Shaping a minibinder against a DUF6881 protein

The starting design is a minibinder of 90 residues that lays its third helix across its target, a DUF6881 domain-containing protein from Pseudomonadota. The structures and outcomes described here all come from computation, so they are plausible predictions that no experiment has checked.

Target sequence: MNFIRVNWKHDLPSEPTTIYSEVDDSGWELRKVEVFANGAMGYASKLKSAGGTGLSKEPLPSLNEIAIDPQFDPVVISPDDFERIWKTAAS

Starting design: DDEDREEFLELYEEFVELAEEFDEKEYDDIEELEDVLDEANELFDELMEIKKRLAKESGEIPPESSFVFFLYNRLYNKIERRIERVEEEQ

In silico complex, binder last:
């Protein structure tokens, strides 16, 4: 089980700027939070979702693969960091 | 392989254009939305197959593949939500 934060540097008005993912050992998302430039949040899990956010339809690439593109800044985060943002988005 | 890299870039441009068009155009027809979803899925599948070949052949993956991954997941969910909205309005 891994918890990941991806900062996404772009000028696209409808895309999130930060993506938080809880992923299993095979790379499948179990929970996700998307944060947009205006501070709006979407979230998703198997049981519920909001804000237009949905779980990935494919396994996530490795952090090293994501980082090849300089617009993405992936980092491993703690379970506690993920849980804080999850509670913020899903409450 | 230069041919695989070139093919990847051509499909990448088509995929990015599809995603941009979806954000700009209004879609109120389920068949049209399903056609866009089919095209997005087809382009994504082809891009991922080429990425796999390039990784096996040279050990290097296209840097654009990460953008394709994240944009596809966003596009897929946008299209699905639009389909649901149109169905609820009928």
């Amino acid at each position: 089980m891994n918890f990941i934060r991806v900062n996404w540097k772009h000028d696209l008005p409808s895309e999130p700027t930060t993506i938080y993912s809880e992923v299993d050992d095979s790379g499948w998302e179990l929970r996700k939070v998307e944060v947009f430039a205006n501070g709006a949040m979407g979230y998703a899990s198997k049981l519920k979702s909001a804000g237009g956010t949905g779980l990935s339809k494919e396994p996530l690439p490795s952090l090293n693969e994501i980082a090849i593109d300089p617009q993405f800044d992936p980092v491993v985060i703690s379970p506690d960091d993920f849980e804080r943002i999850w509670k913020t988005a899903a409450s | 392989d230069d041919e695989d890299r070139e093919e990847f870039l051509e499909l990448y441009e088509e995929f990015v254009e599809l995603a941009e068009e979806f954000d700009e155009k209004e879609y109120d027809d389920i068949e049209e939305l399903e056609d866009v979803l089919d095209e997005a899925n087809e382009l994504f599948d082809e891009l991922m197959e080429i990425k796999k070949r390039l990784a096996k052949e040279s050990g290097e993956i296209p840097p654009e593949s990460s953008f394709v991954f994240f944009l596809y997941n966003r596009l897929y969910n946008k299209i699905e939500r639009r389909i649901e909205r149109v169905e609820e309005e009928q």

On the binder's third helix, Phe67 and Phe70 rest against the target's Trp8 and Phe72, Phe69 covers the target loop from Glu58 to Pro61, and Arg74 pairs with the target's Glu15 and Glu34. The first two helices and a loop add a few contacts. Each mutant is made from the running best, initially this design, and compared with it.

What happens when the binder takes Glu60 to Gln in its loop and Asn73 to Gln on its third helix? Predicted affinity rises, and this mutant becomes the running best. Position 60 has no steady contact before or after, and Gln73 repeats the asparagine's hydrogen bonds to the target's Ser56 and Lys57 backbone. The contacts do not explain the gain.

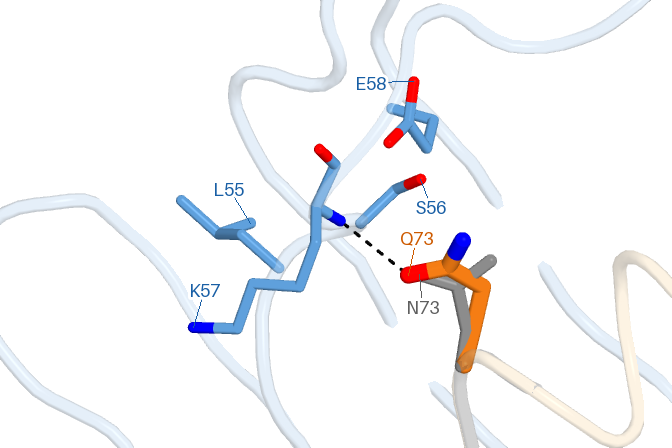
Asn73 to Gln beside the target's Ser56 and Lys57, with the old side chain gray, the new one orange and target residues blue. Only one of the repeated predictions is pictured each time, with dashes for its possible hydrogen bonds; the text follows the consensus of the predictions, so the two can differ.

How does the binder fare with Phe69 to Trp, on the same helix? Predicted affinity stays about level, so phenylalanine remains. The larger ring still covers the target's Pro59, Leu60 and Pro61, reaches Ser56 and Glu58, and hydrogen-bonds to the Pro59 backbone. Extra contacts need not make a better design.

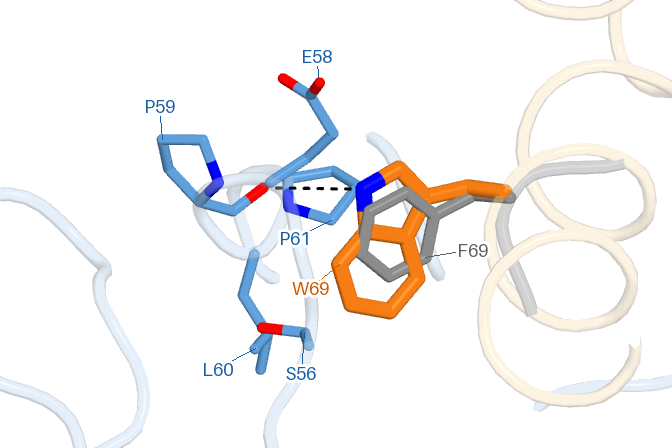
Phe69 to Trp, with the target's Ser56 and Glu58 through Pro61.

What about Ser66 to Thr and Arg81 to Asn, far apart along that helix? Predicted affinity hardly moves, and neither swap is kept. Serine hydrogen-bonds to the target backbone at Glu65 and Ile66, while threonine holds only the Glu65 bond. Asn81 bonds to the backbone of the target's Gly52, which arginine only grazes.

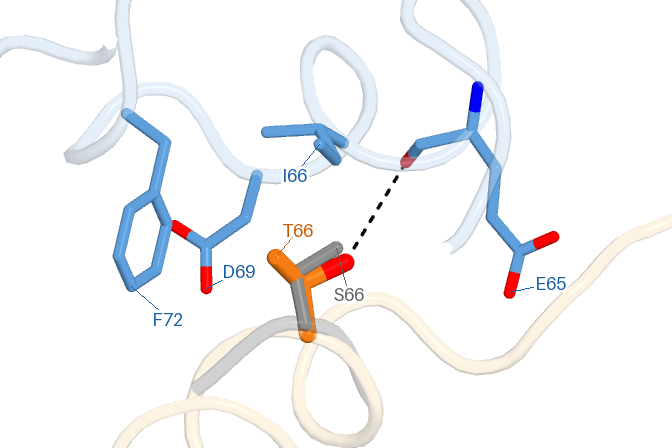
Ser66 to Thr near the target's Glu65, Ile66 and Phe72.

What follows from Asp23 to Ser on the binder's first helix, together with Lys78 to Arg on its third? Predicted affinity falls, and the mutant is dropped. Ser23 removes a negative charge near the target's Glu15 but gives up a hydrogen bond to its Ser14. Arg78 keeps the salt bridge to Glu15 and bonds to Ser14 itself, while the binder's Phe67 loses touch with the target's Gln71. This mixed exchange points to no clear cause.

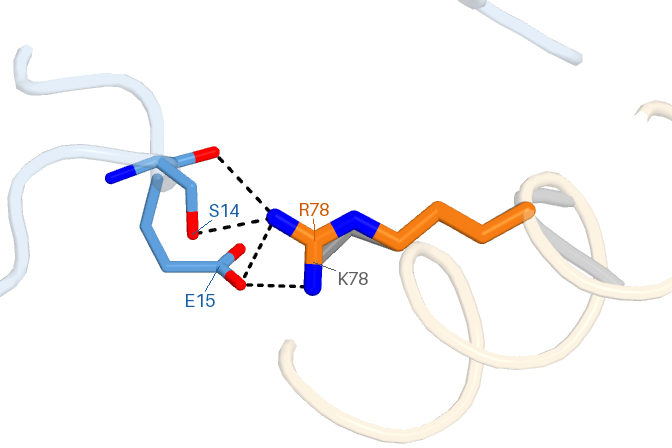
Lys78 to Arg, with the target's Ser14 and Glu15.

How do Ile61 to Val in the binder's loop and Tyr76 to Trp on its third helix work out? They leave predicted affinity much as it is, and the running best stands. The shorter valine touches the target's Glu65 but no longer Ile68, and either ring at position 76 lies against the target's Lys57. Nearby, the binder's Asn77 shifts from the target's Gly54 to Gly52.

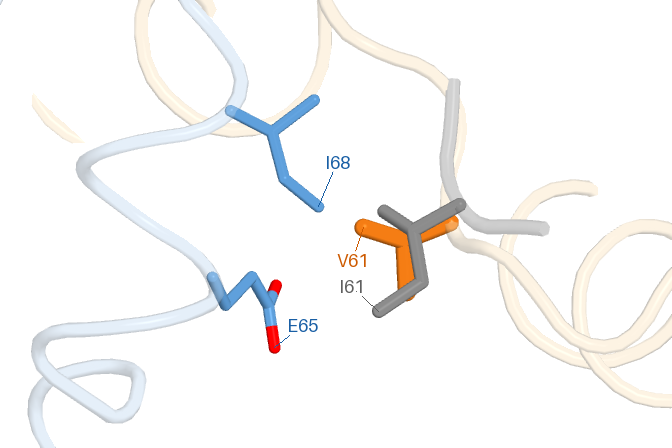
Ile61 to Val beside the target's Glu65 and Ile68.

And if Ile61 to Val comes with Leu71 to Met on the third helix? Predicted affinity rises, and both swaps join the running best. Valine again keeps only the target's Glu65. Leucine scarcely reaches the target's Trp8 and Glu15, whereas the longer, flexible methionine settles against both. That fit may explain the gain, although Met71 is not tested alone.

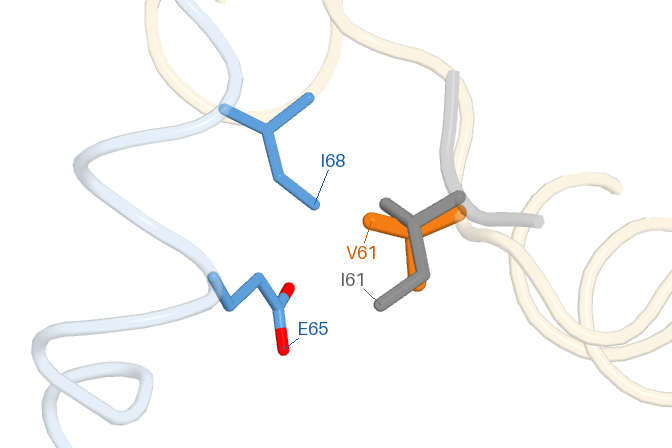
Ile61 to Val, with Glu65 and Ile68 of the target.

What do Arg74 to Tyr and Lys78 to Arg do on the binder's third helix? Predicted affinity falls sharply, so both are discarded. Tyrosine still lies against the target's Glu15 and Pro16, but loses the salt bridges to Glu15 and Glu34, the Ser14 backbone bond and the contact with Phe36. Position 78 also trades its bridge to Glu15 for a bond to Ser14. Leaving this acidic patch without positive partners is probably costly.

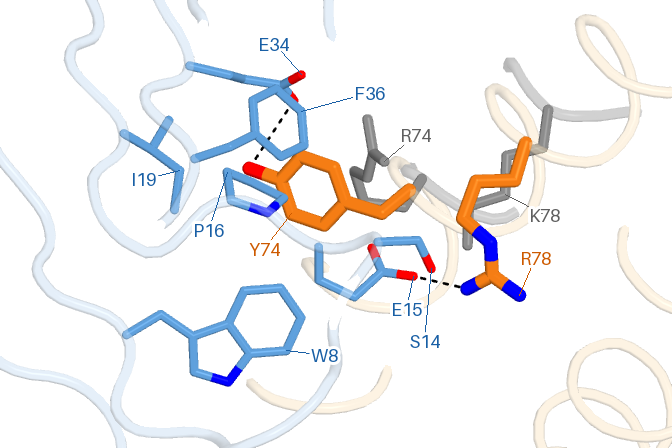
Arg74 to Tyr and Lys78 to Arg among the target's Ser14, Glu15, Pro16, Glu34 and Phe36.

Where do Ser66 to Glu and Gln73 to Met, on the same helix, lead? Predicted affinity falls steeply, and the mutant is set aside. It cannot be placed reliably on the target, so its contacts are unknown. Glutamate may be too long and too negative for the spot where serine bonds to the target's Glu65 and Ile66 backbone, and methionine lacks the amide that bonds to its Lys57 backbone. Either swap could be responsible.

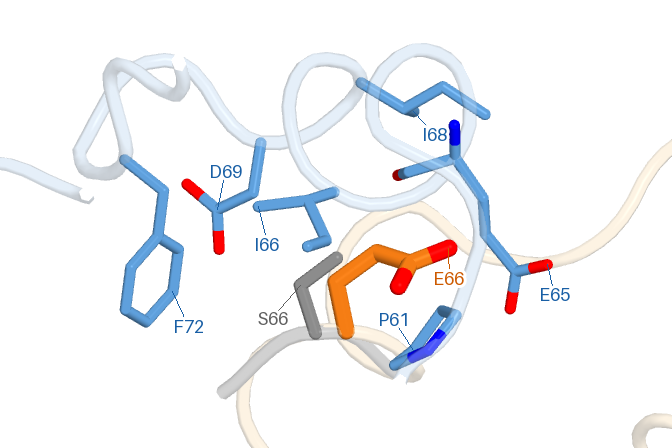
Ser66 to Glu, laid onto the earlier design's pose, near the target's Glu65, Ile66, Asp69 and Phe72.

What if the binder's only swap is Phe69 to Lys? There is a large fall in predicted affinity, and phenylalanine stays. No dependable arrangement of the complex emerges. Since phenylalanine and tryptophan both serve here, the target's Pro59, Leu60 and Pro61 seem to need a broad nonpolar face, which a slender charged chain cannot supply.

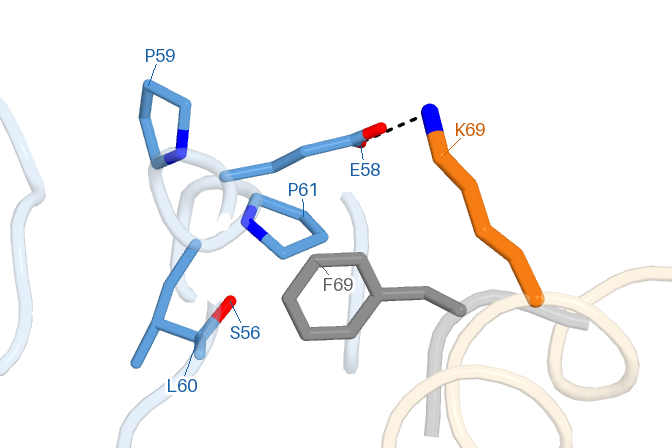
Phe69 to Lys, with the target's Pro59, Leu60 and Pro61.

What if the only swap is Asn77 to Trp, two turns farther along? Predicted affinity rises, making this the running best. Asparagine touches just the target's Gly54. Tryptophan keeps that contact, leans on Lys57 and hydrogen-bonds to the Leu55 backbone, while the binder's Arg81 gains bonds to the target's Ser49 and Thr53 backbone. Glycine leaves the loop's backbone accessible, which probably suits a flat ring carrying a hydrogen-bond donor.

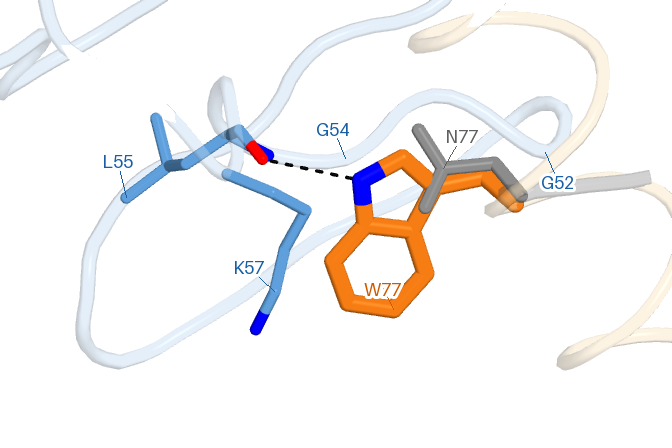
Asn77 to Trp beside the target's Gly54, Leu55 and Lys57.

How does the binder's third helix take Tyr72 to Phe with Arg81 to Ile? Predicted affinity is essentially unchanged, and neither is carried forward. Position 72 loses only a glancing contact with the target's Lys57. Isoleucine rests on the target's Gly52 and gives up the bonds to Ser49 and Thr53, suggesting that those bonds contribute little.

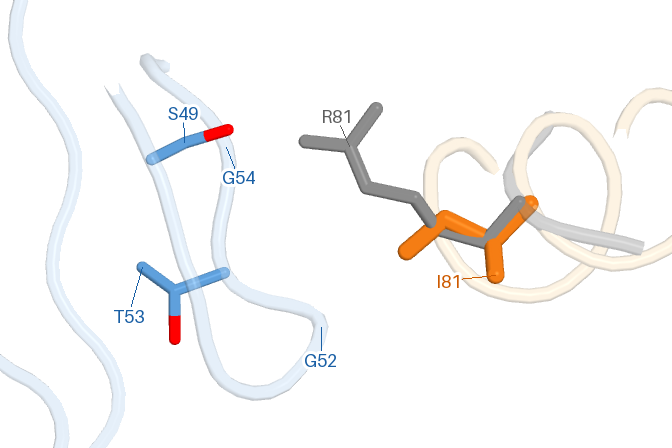
Arg81 to Ile near the target's Ser49, Gly52 and Thr53.

Does Trp77 to His in the binder make a difference? Predicted affinity holds about steady, and tryptophan is retained. Histidine loses the target's Lys57 but preserves the Gly54 contact and the Leu55 backbone bond. These shared features may matter more than ring size.

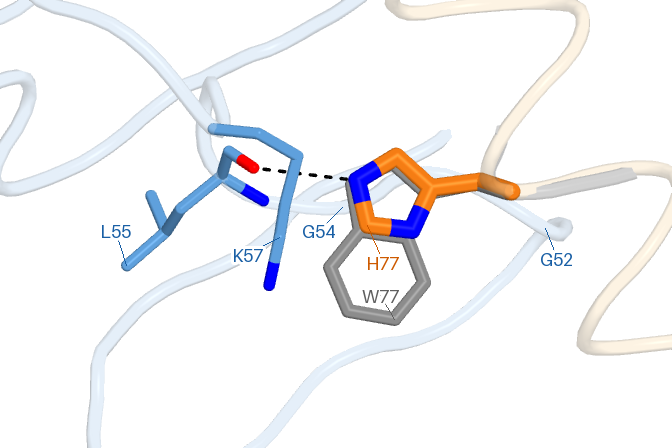
Trp77 to His, with the target's Gly54, Leu55 and Lys57.

What comes of Ser66 to Thr and Phe67 to Asp, early in the binder's third helix? Predicted affinity falls a long way, and the pair is rejected. Thr66 makes neither of serine's backbone bonds. Asp67 still touches the target's Trp8 and Phe72, even hydrogen-bonding to Trp8, but brings a negative charge close to the target's Asp69. Because threonine is tolerated in an earlier mutant, charge in this aromatic patch is the likelier cause, though the swaps may act together.

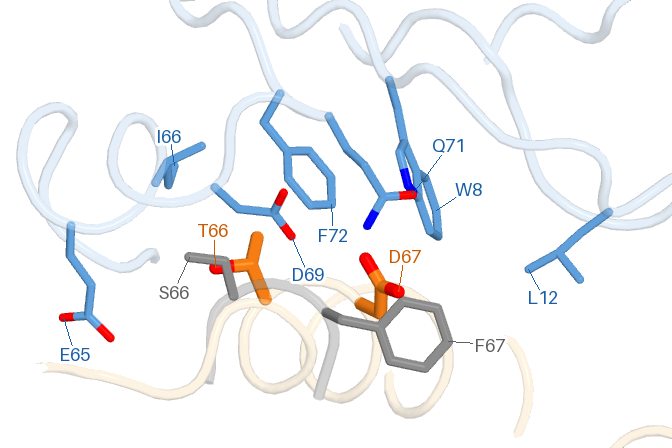
Phe67 to Asp and Ser66 to Thr among the target's Trp8, Glu65, Ile66, Asp69 and Phe72.

What happens with Gln73 to Asn, which restores the binder's original residue? Predicted affinity is about the same, so glutamine stays. Both amides touch the target's Ser56 and bond to its Lys57 backbone, and asparagine adds a bond to Ser56. This hints that Glu60 to Gln matters in the first mutant, although the surrounding design has since changed.

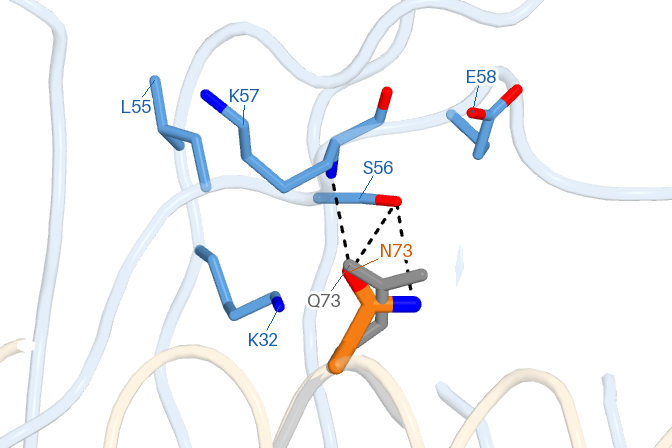
Gln73 to Asn beside the target's Ser56 and Lys57.

How about Asp23 to Glu on the binder's first helix and Lys51 to His on its second? Predicted affinity shows no real shift, and the running best is unchanged. Glu23 gains a hydrogen bond to the target's Ser14 while remaining near the like charge of Glu15. His51 only brushes the target's Glu65, where lysine forms a salt bridge. The effects may be small or may cancel.

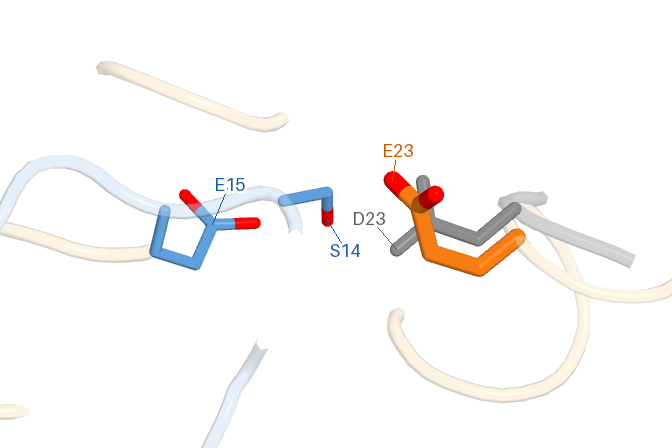
Asp23 to Glu, with the target's Ser14 and Glu15.

What is the effect of Phe67 to Tyr and Arg74 to Phe on the binder's third helix? Predicted affinity falls heavily, and neither swap survives. Tyr67 keeps the target's Trp8 but loses its Phe72. Phe74 spreads over the target's Trp8, Glu15, Pro16, Ile19 and Glu34, yet makes none of arginine's salt bridges or its backbone bond. Both mutants lacking Arg74 fare badly, which suggests that its charge matters, though each carries a second swap.

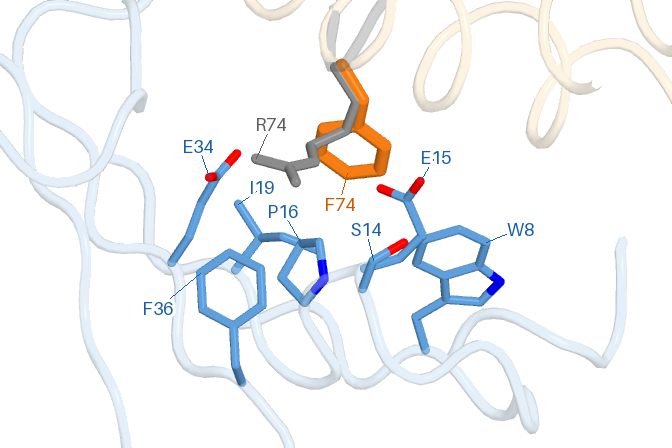
Arg74 to Phe among the target's Trp8, Glu15, Pro16, Ile19 and Glu34.

How does Phe69 to Trp behave in the present running best? Predicted affinity again stays level, and the swap is not adopted. Phenylalanine already covers the target's Glu58 through Pro61, and tryptophan's added Ser56 contact and Pro59 backbone bond bring no evident benefit.

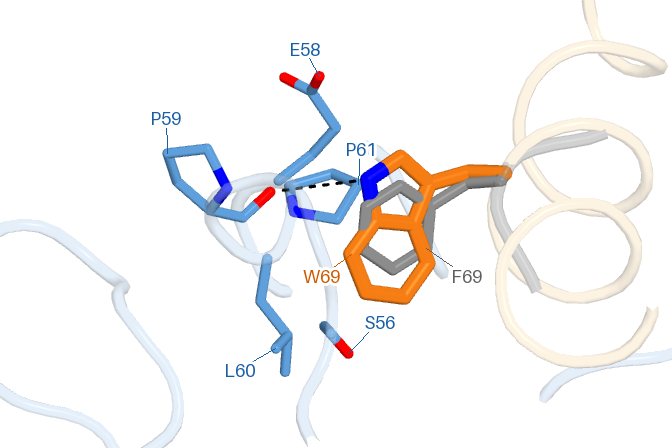
Phe69 to Trp beside the target's Ser56 and Glu58 through Pro61.

The best design overall carries Glu60 to Gln, Ile61 to Val, Leu71 to Met, Asn73 to Gln and Asn77 to Trp. Its predicted affinity is far above that of the start, and its interface is modelled with confidence.

Final design: DDEDREEFLELYEEFVELAEEFDEKEYDDIEELEDVLDEANELFDELMEIKKRLAKESGQVPPESSFVFFMYQRLYWKIERRIERVEEEQ

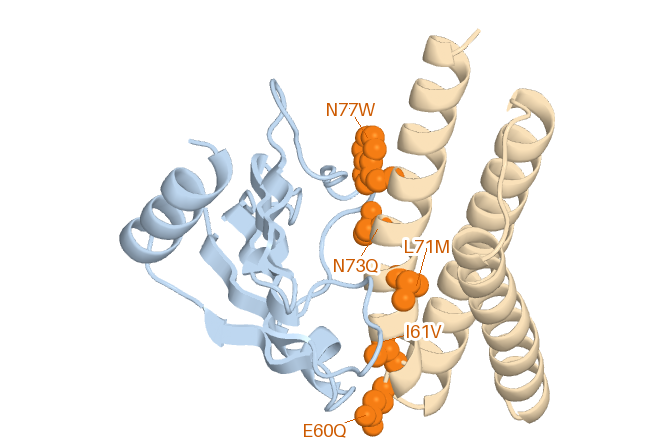
The whole final complex, with the target pale blue, the binder pale orange and side chains that differ from the start as orange spheres.

The predictions favor a binder whose third helix carries the interface. They favor phenylalanine at binder position 67 against the target's Trp8 and Phe72, alongside the binder's Phe70, which is well packed but never varied. Met71, gained together with Val61, appears to extend that patch. Binder position 69 suits an aromatic ring, Phe or Trp, over the target's Pro59 to Pro61, and position 77 suits a ring that can bond to the target's Leu55 backbone, Trp or His.

Among the binder's polar residues, the predictions favor a small hydroxyl side chain at 66, either amide at 73, and arginine at 74 facing the target's Glu15 and Glu34. Binder positions 72, 76 and 81 appear more forgiving. The changes to avoid are lysine at 69 and, on the evidence of paired swaps, an acid at 66 or 67 or an aromatic ring in place of Arg74.